# Nanobody recognition of a GAF domain-containing protein

The target is a GAF domain-containing protein from a Planctomycetota bacterium.

Target sequence: MSRDALVPSLPDDFREAWSLVVAGSHDRVEEVMSSLLSATGARAVGWWRRIGDELEQLSFRAVADMPQEVQLGFMAATGRVPLSRVDLGCVRAAAELRPVVAREDAGQRGLSGSASWLERFGASQSLALPIVRSGNVIGVVAIATADTFDERSPIWTTLAAIVAELSSE

Starting nanobody sequence: QVQLQESGGGLVQPGGSLRLSCAASGSIFSRNIIGWYRQVPGKERELVATIMGNGMTYFADSARGRFTISRGNAKNTVYLQMNNLKPEDTAVYYCWSAPEGDPEDRTWGQGTQVTVSS

The predicted pose of the binder on its target:
């Protein structure tokens, strides 16, 4: 258990939500995503599962002051997205099996899709972490924040703990 | 080519219910994003509810818990069930649709008036 996590119970809550998703129910998805958004103070959070060569969005939550058209646009653009769209941080994390950070210079780093969305979100940074089981990506959790942070931040630690819990078994 | 037709609007008292329908014409548009916007004259259009091709739904905070959205894919129809209506829900409700992955390619319905008044 990470000592620096913002909400120590959240990894278990995500595992329970995922178990329900596997059984065909999304009953707890919005609850756990709302908790992640609130606990981190992020501008937006997203959760995807892998289906074949695509990511399918399970949830996207954003702060109340984010324009609804921005929220709708992102949900639609990333609702179902091929793993070839590596200009998006969530996709690149899944495709390359590693954390992906995007900041304001993301377009210069081959993350032009993320750069566009960061601007629309009013965010300075996103982090996407792949959920990996037995060497295979099964999903991605991502967060976008107004301020930048690194791997020592409680925000990073919290997301990493969630992904570690979902990656076990 | 997709065409959308709304129905089910009308006058209702506070606390009442209405069911809006959006019928879509065209083949295999059951995968489209389909949703509802509402607009009060002089205000910005507000997203109310959306249902994605994979069944994921979105609700504005003002609608969450009171409204439900469902898709009858065999009929290419989406329903918005509105319960516990309030005067603030008075608006023209527009159905809209867009292809998966291309949310800017929107088709809009003509709108249906919902009026909540005693």
């Amino acid at each position: 258990m990470s000592r620096d996590a913002l909400v120590p119970s959240l990894p278990d809550d995500f595992r329970e939500a995922w178990s329900l998703v596997v059984a065909g129910s999304h009953d707890r998805v919005e609850e756990v995503m709302s908790s992640l958004l609130s606990a981190t103070g992020a501008r937006a959070v997203g959760w995807w599962r892998r289906i074949g060569d695509e990511l399918e969005q399970l949830s996207f939550r954003a702060v109340a002051d984010m324009p609804q058209e921005v929220q709708l646009g992102f949900m639609a653009a990333t609702g179902r997205v091929p793993l070839s769209r590596v200009d998006l941080g969530c996709v690149r994390a899944a495709a390359e099996l590693r954390p992906v950070v995007a900041r304001e210079d993301a377009g210069q780093r081959g993350l032009s899709g993320s750069a566009s969305w960061l601007e629309r979100f009013g965010a300075s940074q996103s982090l996407a972490l792949p959920i990996v089981r037995s060497g295979n990506v099964i999903g991605v959790v991502a967060i976008a924040t107004a301020d930048t942070f690194d791997e020592r931040s409680p925000i990073w630690t919290t997301l990493a703990a969630i992904v570690a819990e979902l990656s076990s078994e | 080519q997709v065409q959308l037709q709304e129905s089910g609007g009308g006058l209702v008292q506070p606390g009442g219910s209405l069911r809006l329908s959006c019928a879509a014409s065209g083949s295999i548009f059951s995968r489209n994003i389909i949703g509802w916007y509402r607009q009060v004259p002089g205000k910005e259009r507000e997203l109310v509810a959306t249902i994605m091709g994979n069944g994921m739904t979105y609700f504005a905070d003002s609608a969450r818990g009171r409204f439900t959205i469902s898709r009858g894919n065999a009929k290419n129809t989406v329903y918005l069930q509105m319960n516990n209506l309030k005067p603030e829900d008075t608006a023209v409700y527009y159905c809209w649709s867009a292809p998966e992955g291309d949310p800017e390619d929107r088709t809009w319905g003509q709108g249906t008036q919902v009026t909540v008044s005693s």

All structures and binding effects described here come from computational prediction, and none has been measured.

## The CDR3 and CDR2 loops

The first variant carries D102→Y in the nanobody's CDR3 and scores below the starting design. D102 has no lasting contact with the target, yet with tyrosine in its place the complex cannot be modelled with confidence. The contacts do not explain the loss. The starting sequence remains the working design, the one on which mutations are made and against which they are judged.

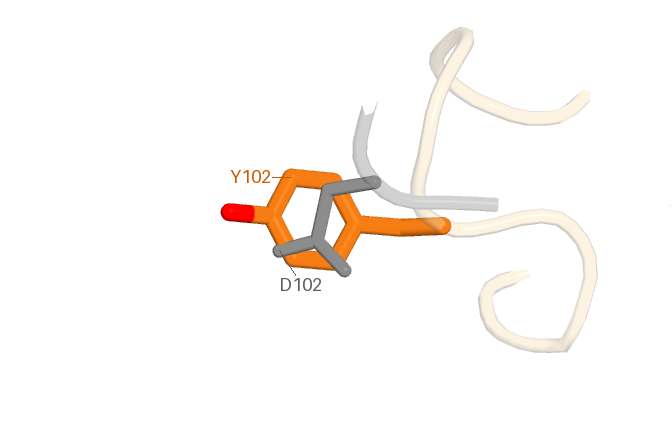
D102→Y, with the old side chain gray and the new one orange; target residues, blue in close-ups, are too distant to appear here. These views use one predicted model apiece and draw its polar contacts as dashes; the description keeps to bonds found in a majority of the models.

The double mutation Y58→A/P103→A underperforms in silico. In the working design, Y58 of CDR2 rests against target M75 and P103 of CDR3 against target A76, neighbors on one helix. The variant has no dependable placement on the target. Alanine offers less nonpolar surface at both positions, a plausible cost, but the two effects cannot be separated.

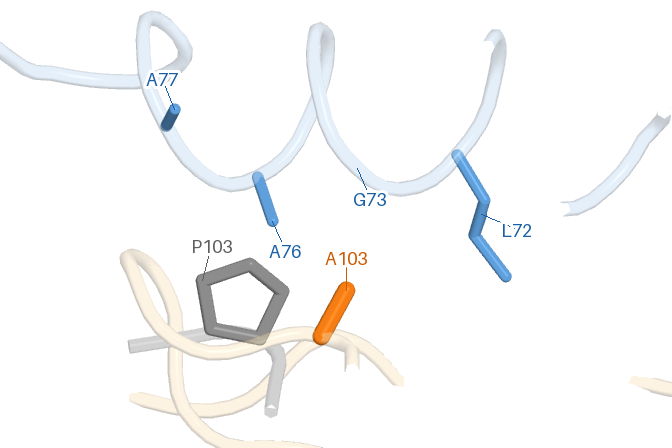
P103→A, shown with target L72, G73, A76 and A77.

G101→R, in CDR3, gives a poorer predicted binder. G101 only grazes target A76, and with arginine there the binding geometry becomes uncertain. Glycine needs little room and adopts backbone angles that other residues resist, so the loop may depend on either property.

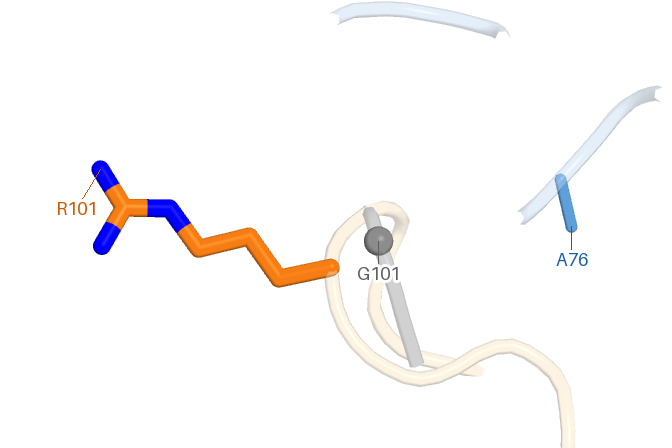
G101→R near target A76, with the variant laid onto the working design's pose.

With N54→D in CDR2, the nanobody scores below the working design. N54 lies against target E56 and forms a hydrogen bond to the backbone of target Q57, in a strand. Aspartate has nearly the same shape, but it lacks the amide's hydrogen-bond donor and would bring a negative charge next to E56. Either difference could explain why no reliable complex emerges.

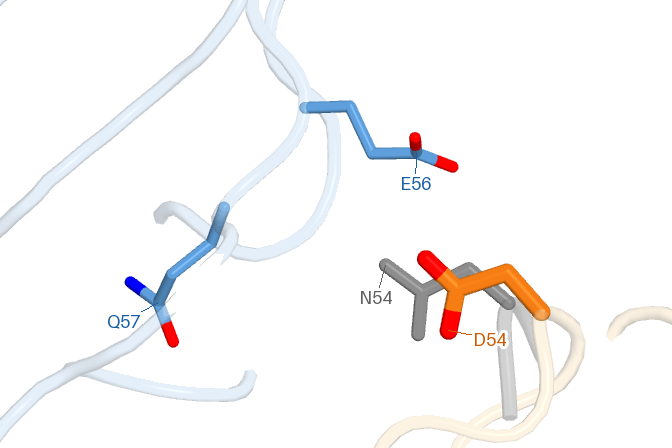
N54→D beside target E56 and Q57, with the variant superimposed on the working design's pose.

M56→D/P103→V is also a poorer predicted binder. M56 of CDR2 spans two structural elements of the target, touching Q57, L58 and S59 on the strand and M75 on the helix, while P103 meets target A76. The variant's own contacts are unresolved. A short, charged aspartate seems ill suited to methionine's bridging role, although the valine may share responsibility.

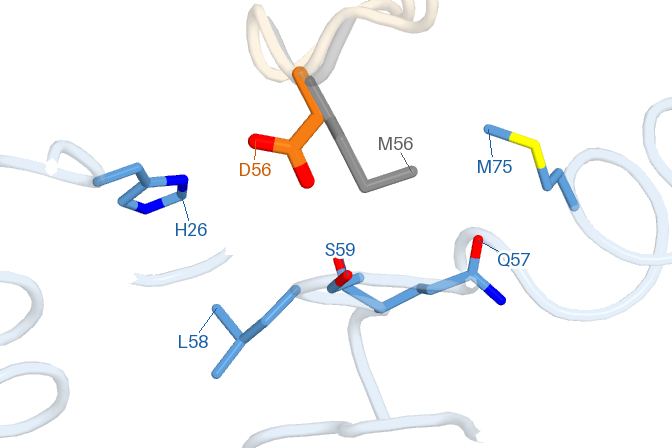
M56→D among target H26, Q57, L58, S59 and M75, overlaid on the working design's pose.

## Along the target helix

Y58→R underperforms the working design in silico. The aromatic ring that lies on target M75 gives way to a flexible, positively charged side chain, and the prediction no longer settles on a binding mode. A likely reading is that charge is a poor partner for this nonpolar part of the helix.

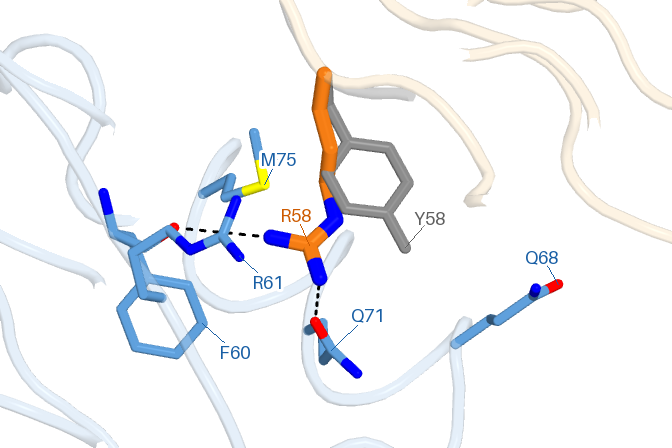
Y58→R, with target F60, R61, Q68, Q71 and M75.

Y58→M/P103→N scores far above the working design. Where Y58 touches only target M75, M58 lies along Q68, Q71, L72 and M75, on successive turns of the helix. N103 keeps the contact with target A76 that proline makes, and elsewhere binder N54 gains a hydrogen bond to the backbone of target G79.

Methionine is unbranched and flexible, so it may follow the helical surface more closely than a rigid ring can. Replacing proline also frees the CDR3 backbone, however, and neither mutation is tested alone, so the gain belongs to the pair. Both are carried forward into the working design.

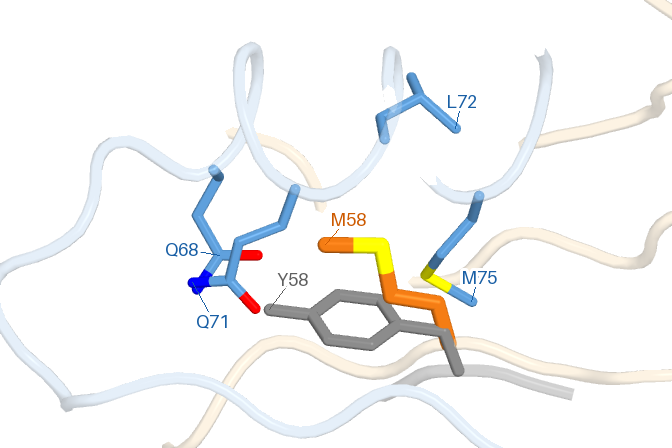
Y58→M alongside target Q68, Q71, L72 and M75.

On this new background, G101→P gives a much poorer predicted binder. The glycine makes only a glancing contact with target A76, but the proline variant cannot be placed reliably. Since proline is the most conformationally restricted residue, this result and the earlier one with arginine suggest that position 101 matters more for loop shape or clearance than for direct contact.

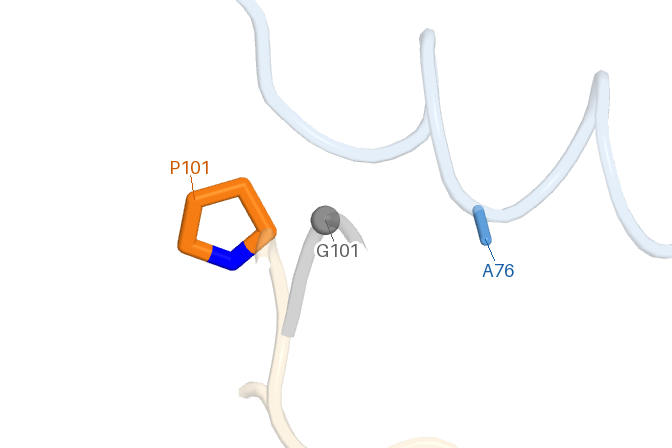
G101→P next to target A76.

D102→Y, now made in the presence of M58 and N103, scores far below the working design. As before, D102 has no persistent partner on the target, and tyrosine leaves the arrangement of the complex in doubt. The aspartate may support the loop's conformation or its solvation, but no contact accounts for the result.

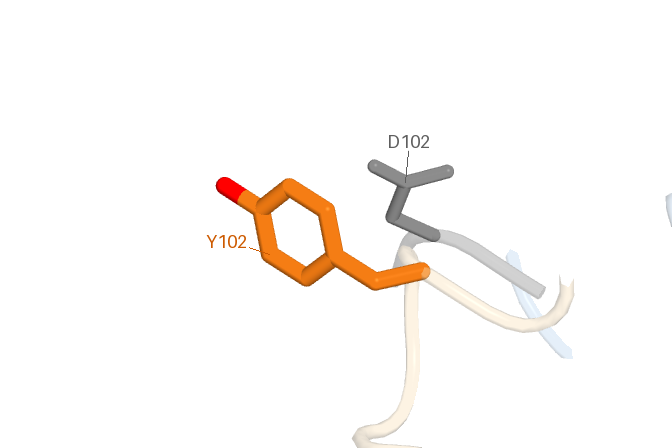
D102→Y, with no target residue near enough to be drawn.

The pair N54→H/M58→D underperforms in silico by a wide margin. H54 retains the contact with target E56 and the hydrogen bond to the Q57 backbone. It also touches target G79 and R80, but loses asparagine's hydrogen bond to G79. D58 keeps only target M75, giving up Q68, Q71 and L72. Reduced coverage of the helix and a charge beside M75 are plausible causes, consistent with the arginine variant at 58, though the histidine may contribute too.

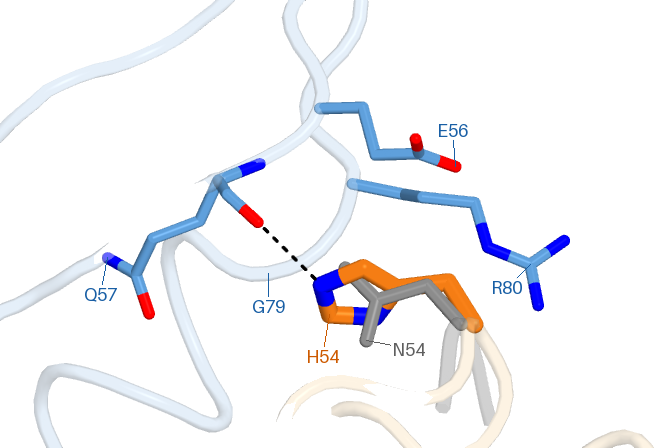
N54→H, surrounded by target E56, Q57, G79 and R80.

## The region around target R80

R31→G, in CDR1, is a poorer predicted binder than the working design. R31 sits close to target R80, a pairing of like charges, whereas G31 makes no stable contact. Removing an apparent repulsion therefore brings no net benefit. The arginine may supply useful surface, or glycine may make the loop too mobile.

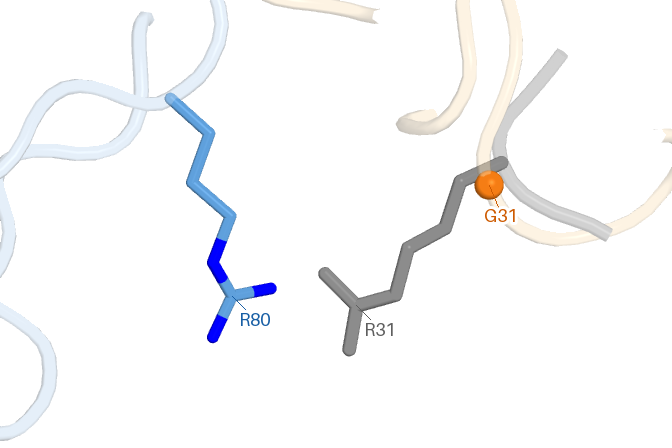
R31→G, shown with target R80.

The CDR3 variant E100→D/N103→D scores far below the working design. Before mutation, E100 just brushes target R80 and N103 lies on target A76; afterward, no trustworthy binding geometry is found. The shorter acid at 100 may fall out of reach of R80, and the new acid at 103 would face a largely nonpolar stretch of helix. Either change could be responsible.

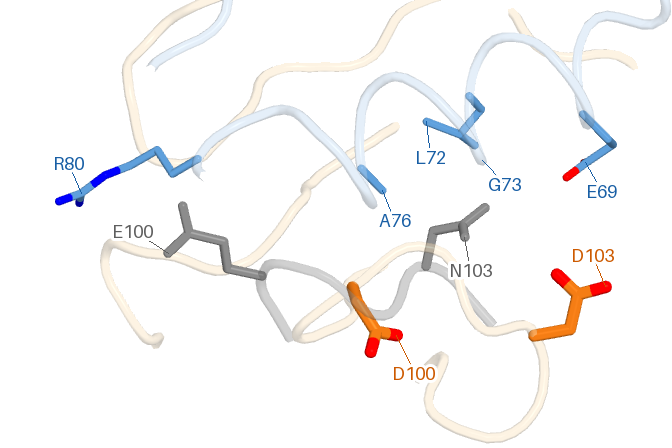
E100→D/N103→D laid onto the working design's pose, with target E69, L72, G73, A76 and R80.

## The L72, M75 and A76 patch and its surroundings

M52→F, in CDR2, outperforms the working design in silico. M52 reaches only target M75, while F52 covers L72, M75 and A76, a nonpolar patch on one face of the helix. Binder T50 loses its contact with target L72, but the broad hydrophobic ring appears to more than compensate. F52 joins M58 and N103 in the working design.

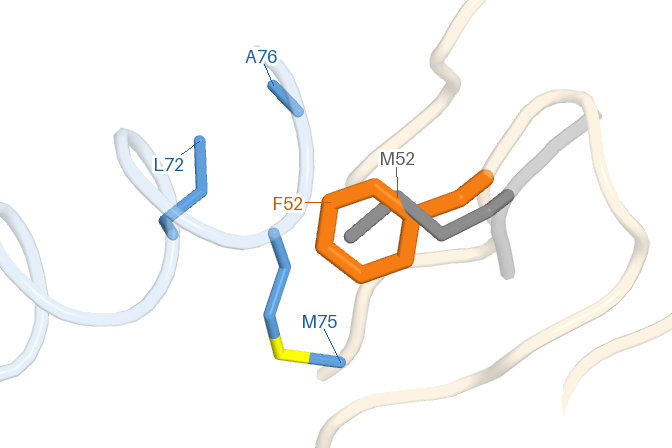
M52→F against target L72, M75 and A76.

F52→Y yields a far poorer predicted binder. Tyrosine adds only a hydroxyl to the ring that covers target L72, M75 and A76, yet the nanobody no longer has a well-defined position. The hydroxyl may lack room, or it may be buried without a hydrogen-bond partner. Aromatic character alone seems insufficient here.

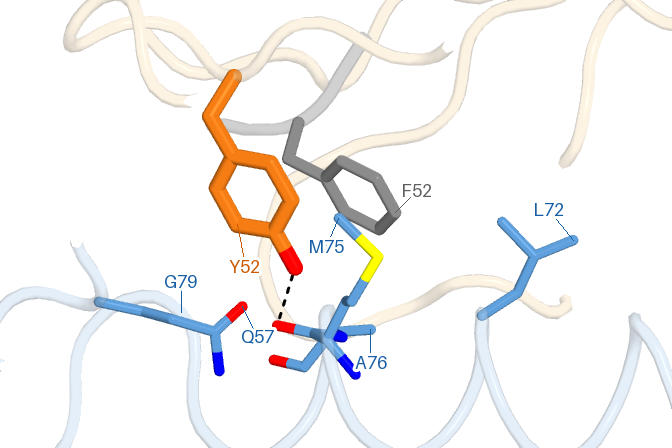
F52→Y, with target Q57, L72, M75, A76 and G79.

F52→V/G101→D underperforms heavily in silico. In the working design, F52 covers the nonpolar patch and G101 lightly touches target A76 and A77; the variant's contacts cannot be assigned with confidence. Valine is probably too short to replace the ring, and aspartate removes a glycine whose earlier replacements also score lower. Their shares of the loss are unknown.

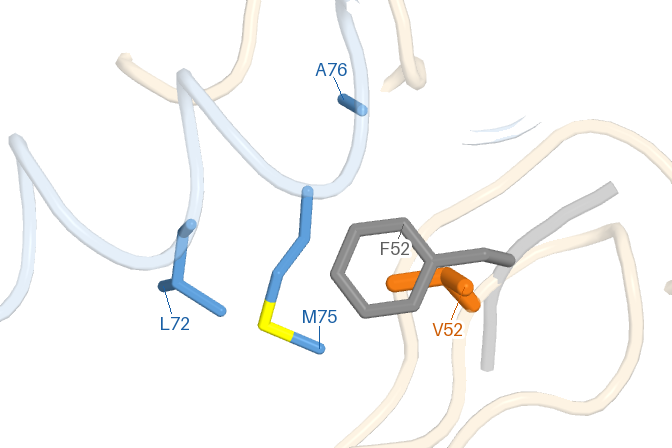
F52→V beside target L72, M75 and A76.

The charge reversal R31→D scores below the working design. In this background R31 lies against target R80 despite their like charges, and D31 replaces that contact with a salt bridge to R80. The exchange looks favorable, so the contacts do not readily explain the outcome. Salt bridges often yield little once the cost of shedding water is paid, and both glycine and aspartate lack the long side chain that may make arginine useful here.

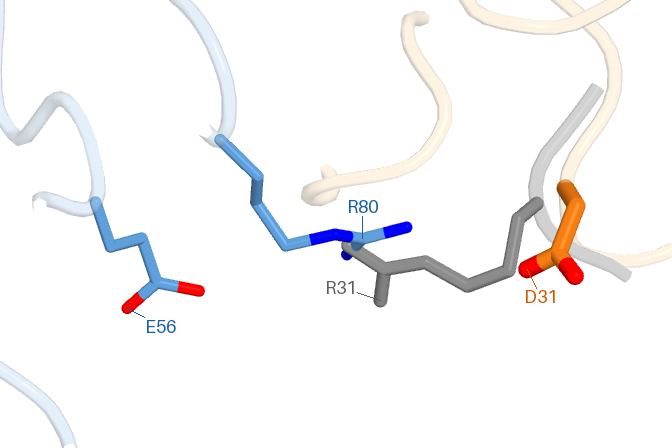
R31→D near target E56 and R80.

With E100→Y/G101→L, the nanobody is a much poorer predicted binder. Both original residues make only marginal contact, whereas Y100 lies on target A76, G79 and R80, and L101 reaches target V81 and P82 and forms a backbone-to-backbone hydrogen bond with A76. Binder R31 also gains a salt bridge to target E54.

These additions come with losses. Binder F52 leaves target A76, binder N54 loses its hydrogen bond to target G79, and binder N103 loses the contact with target L72 that it has in the working design. The bulkier loop may shift the nanobody, trading well-fitted contacts for less valuable ones.

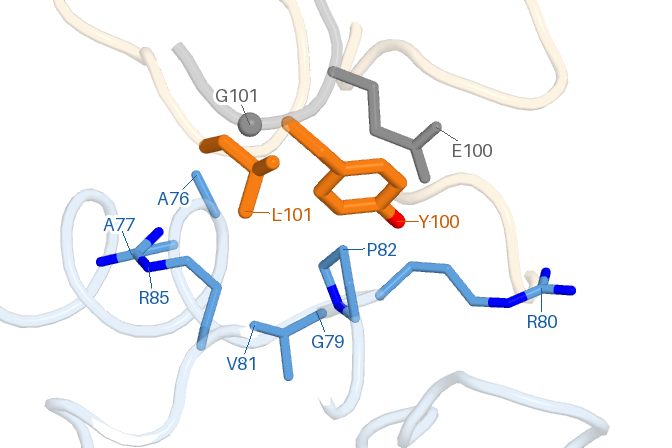
E100→Y/G101→L, with target A76, A77, G79, R80, V81, P82 and R85.

F52→N scores far below the working design. A small polar amide replaces the ring on target L72, M75 and A76, and no convincing complex is predicted. Together with the methionine, tyrosine and valine variants, this suggests that the patch favors a side chain that is both broad and wholly nonpolar.

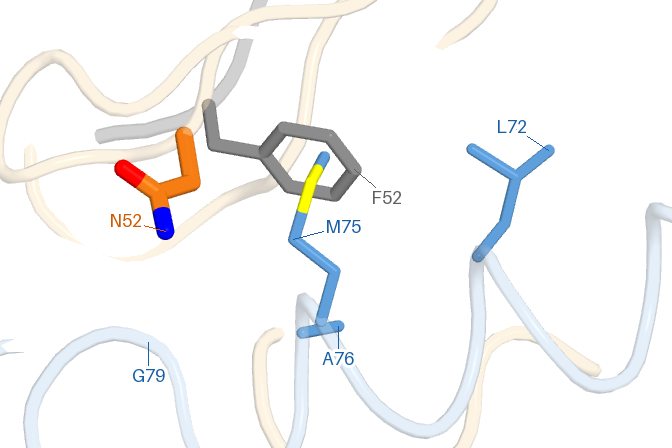
F52→N, shown with target L72, M75 and A76.

## The interface as a whole

The best design overall carries M52→F/Y58→M/P103→N. It is a far better predicted binder than the starting nanobody, although confidence in its modelled interface is only moderate.

Final nanobody sequence: QVQLQESGGGLVQPGGSLRLSCAASGSIFSRNIIGWYRQVPGKERELVATIFGNGMTMFADSARGRFTISRGNAKNTVYLQMNNLKPEDTAVYYCWSAPEGDNEDRTWGQGTQVTVSS

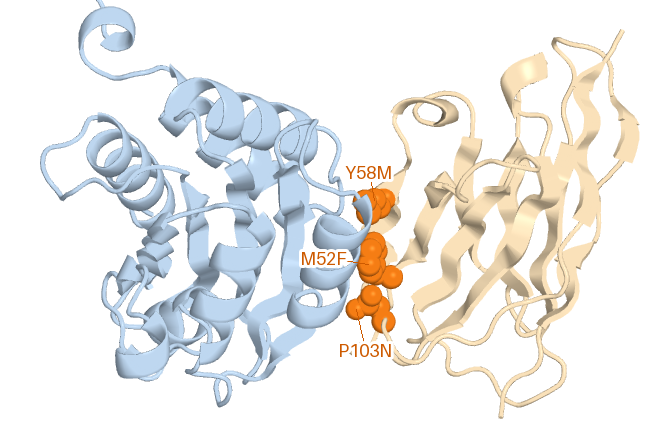
The whole final complex, with the target pale blue, the binder pale orange and the side chains that differ from the start as orange spheres.

The predictions favor close nonpolar coverage of the target helix around L72, M75 and A76. CDR2 supplies much of it, with phenylalanine at 52, methionine at 58 running along the helix, and methionine at 56 bridging to the neighboring strand. Asparagine at 103 meets target L72 and A76, although its benefit is seen only together with M58. At 54 the favored side chain is a neutral amide that can hydrogen-bond to the target backbone at Q57 and G79.

Binder I33, L47 and W96 add packing on the helix, while Y37 and R106 engage target E69 through a hydrogen bond and a salt bridge, respectively. These positions are never varied, so their preferences remain untested.

The predictions also favor keeping R31, G101 and D102, even though their contacts look unfavorable, slight or absent. They disfavor polar or small side chains at 52, charge at 58 and an acid at 54. On the weaker evidence of paired mutations, they also disfavor acids at 56 and 103 and added bulk at 100 and 101. A new salt bridge or a wider footprint does not by itself make a better predicted binder, and the favored design keeps both its fit to the helix and its hydrogen bonds to the adjacent target backbone.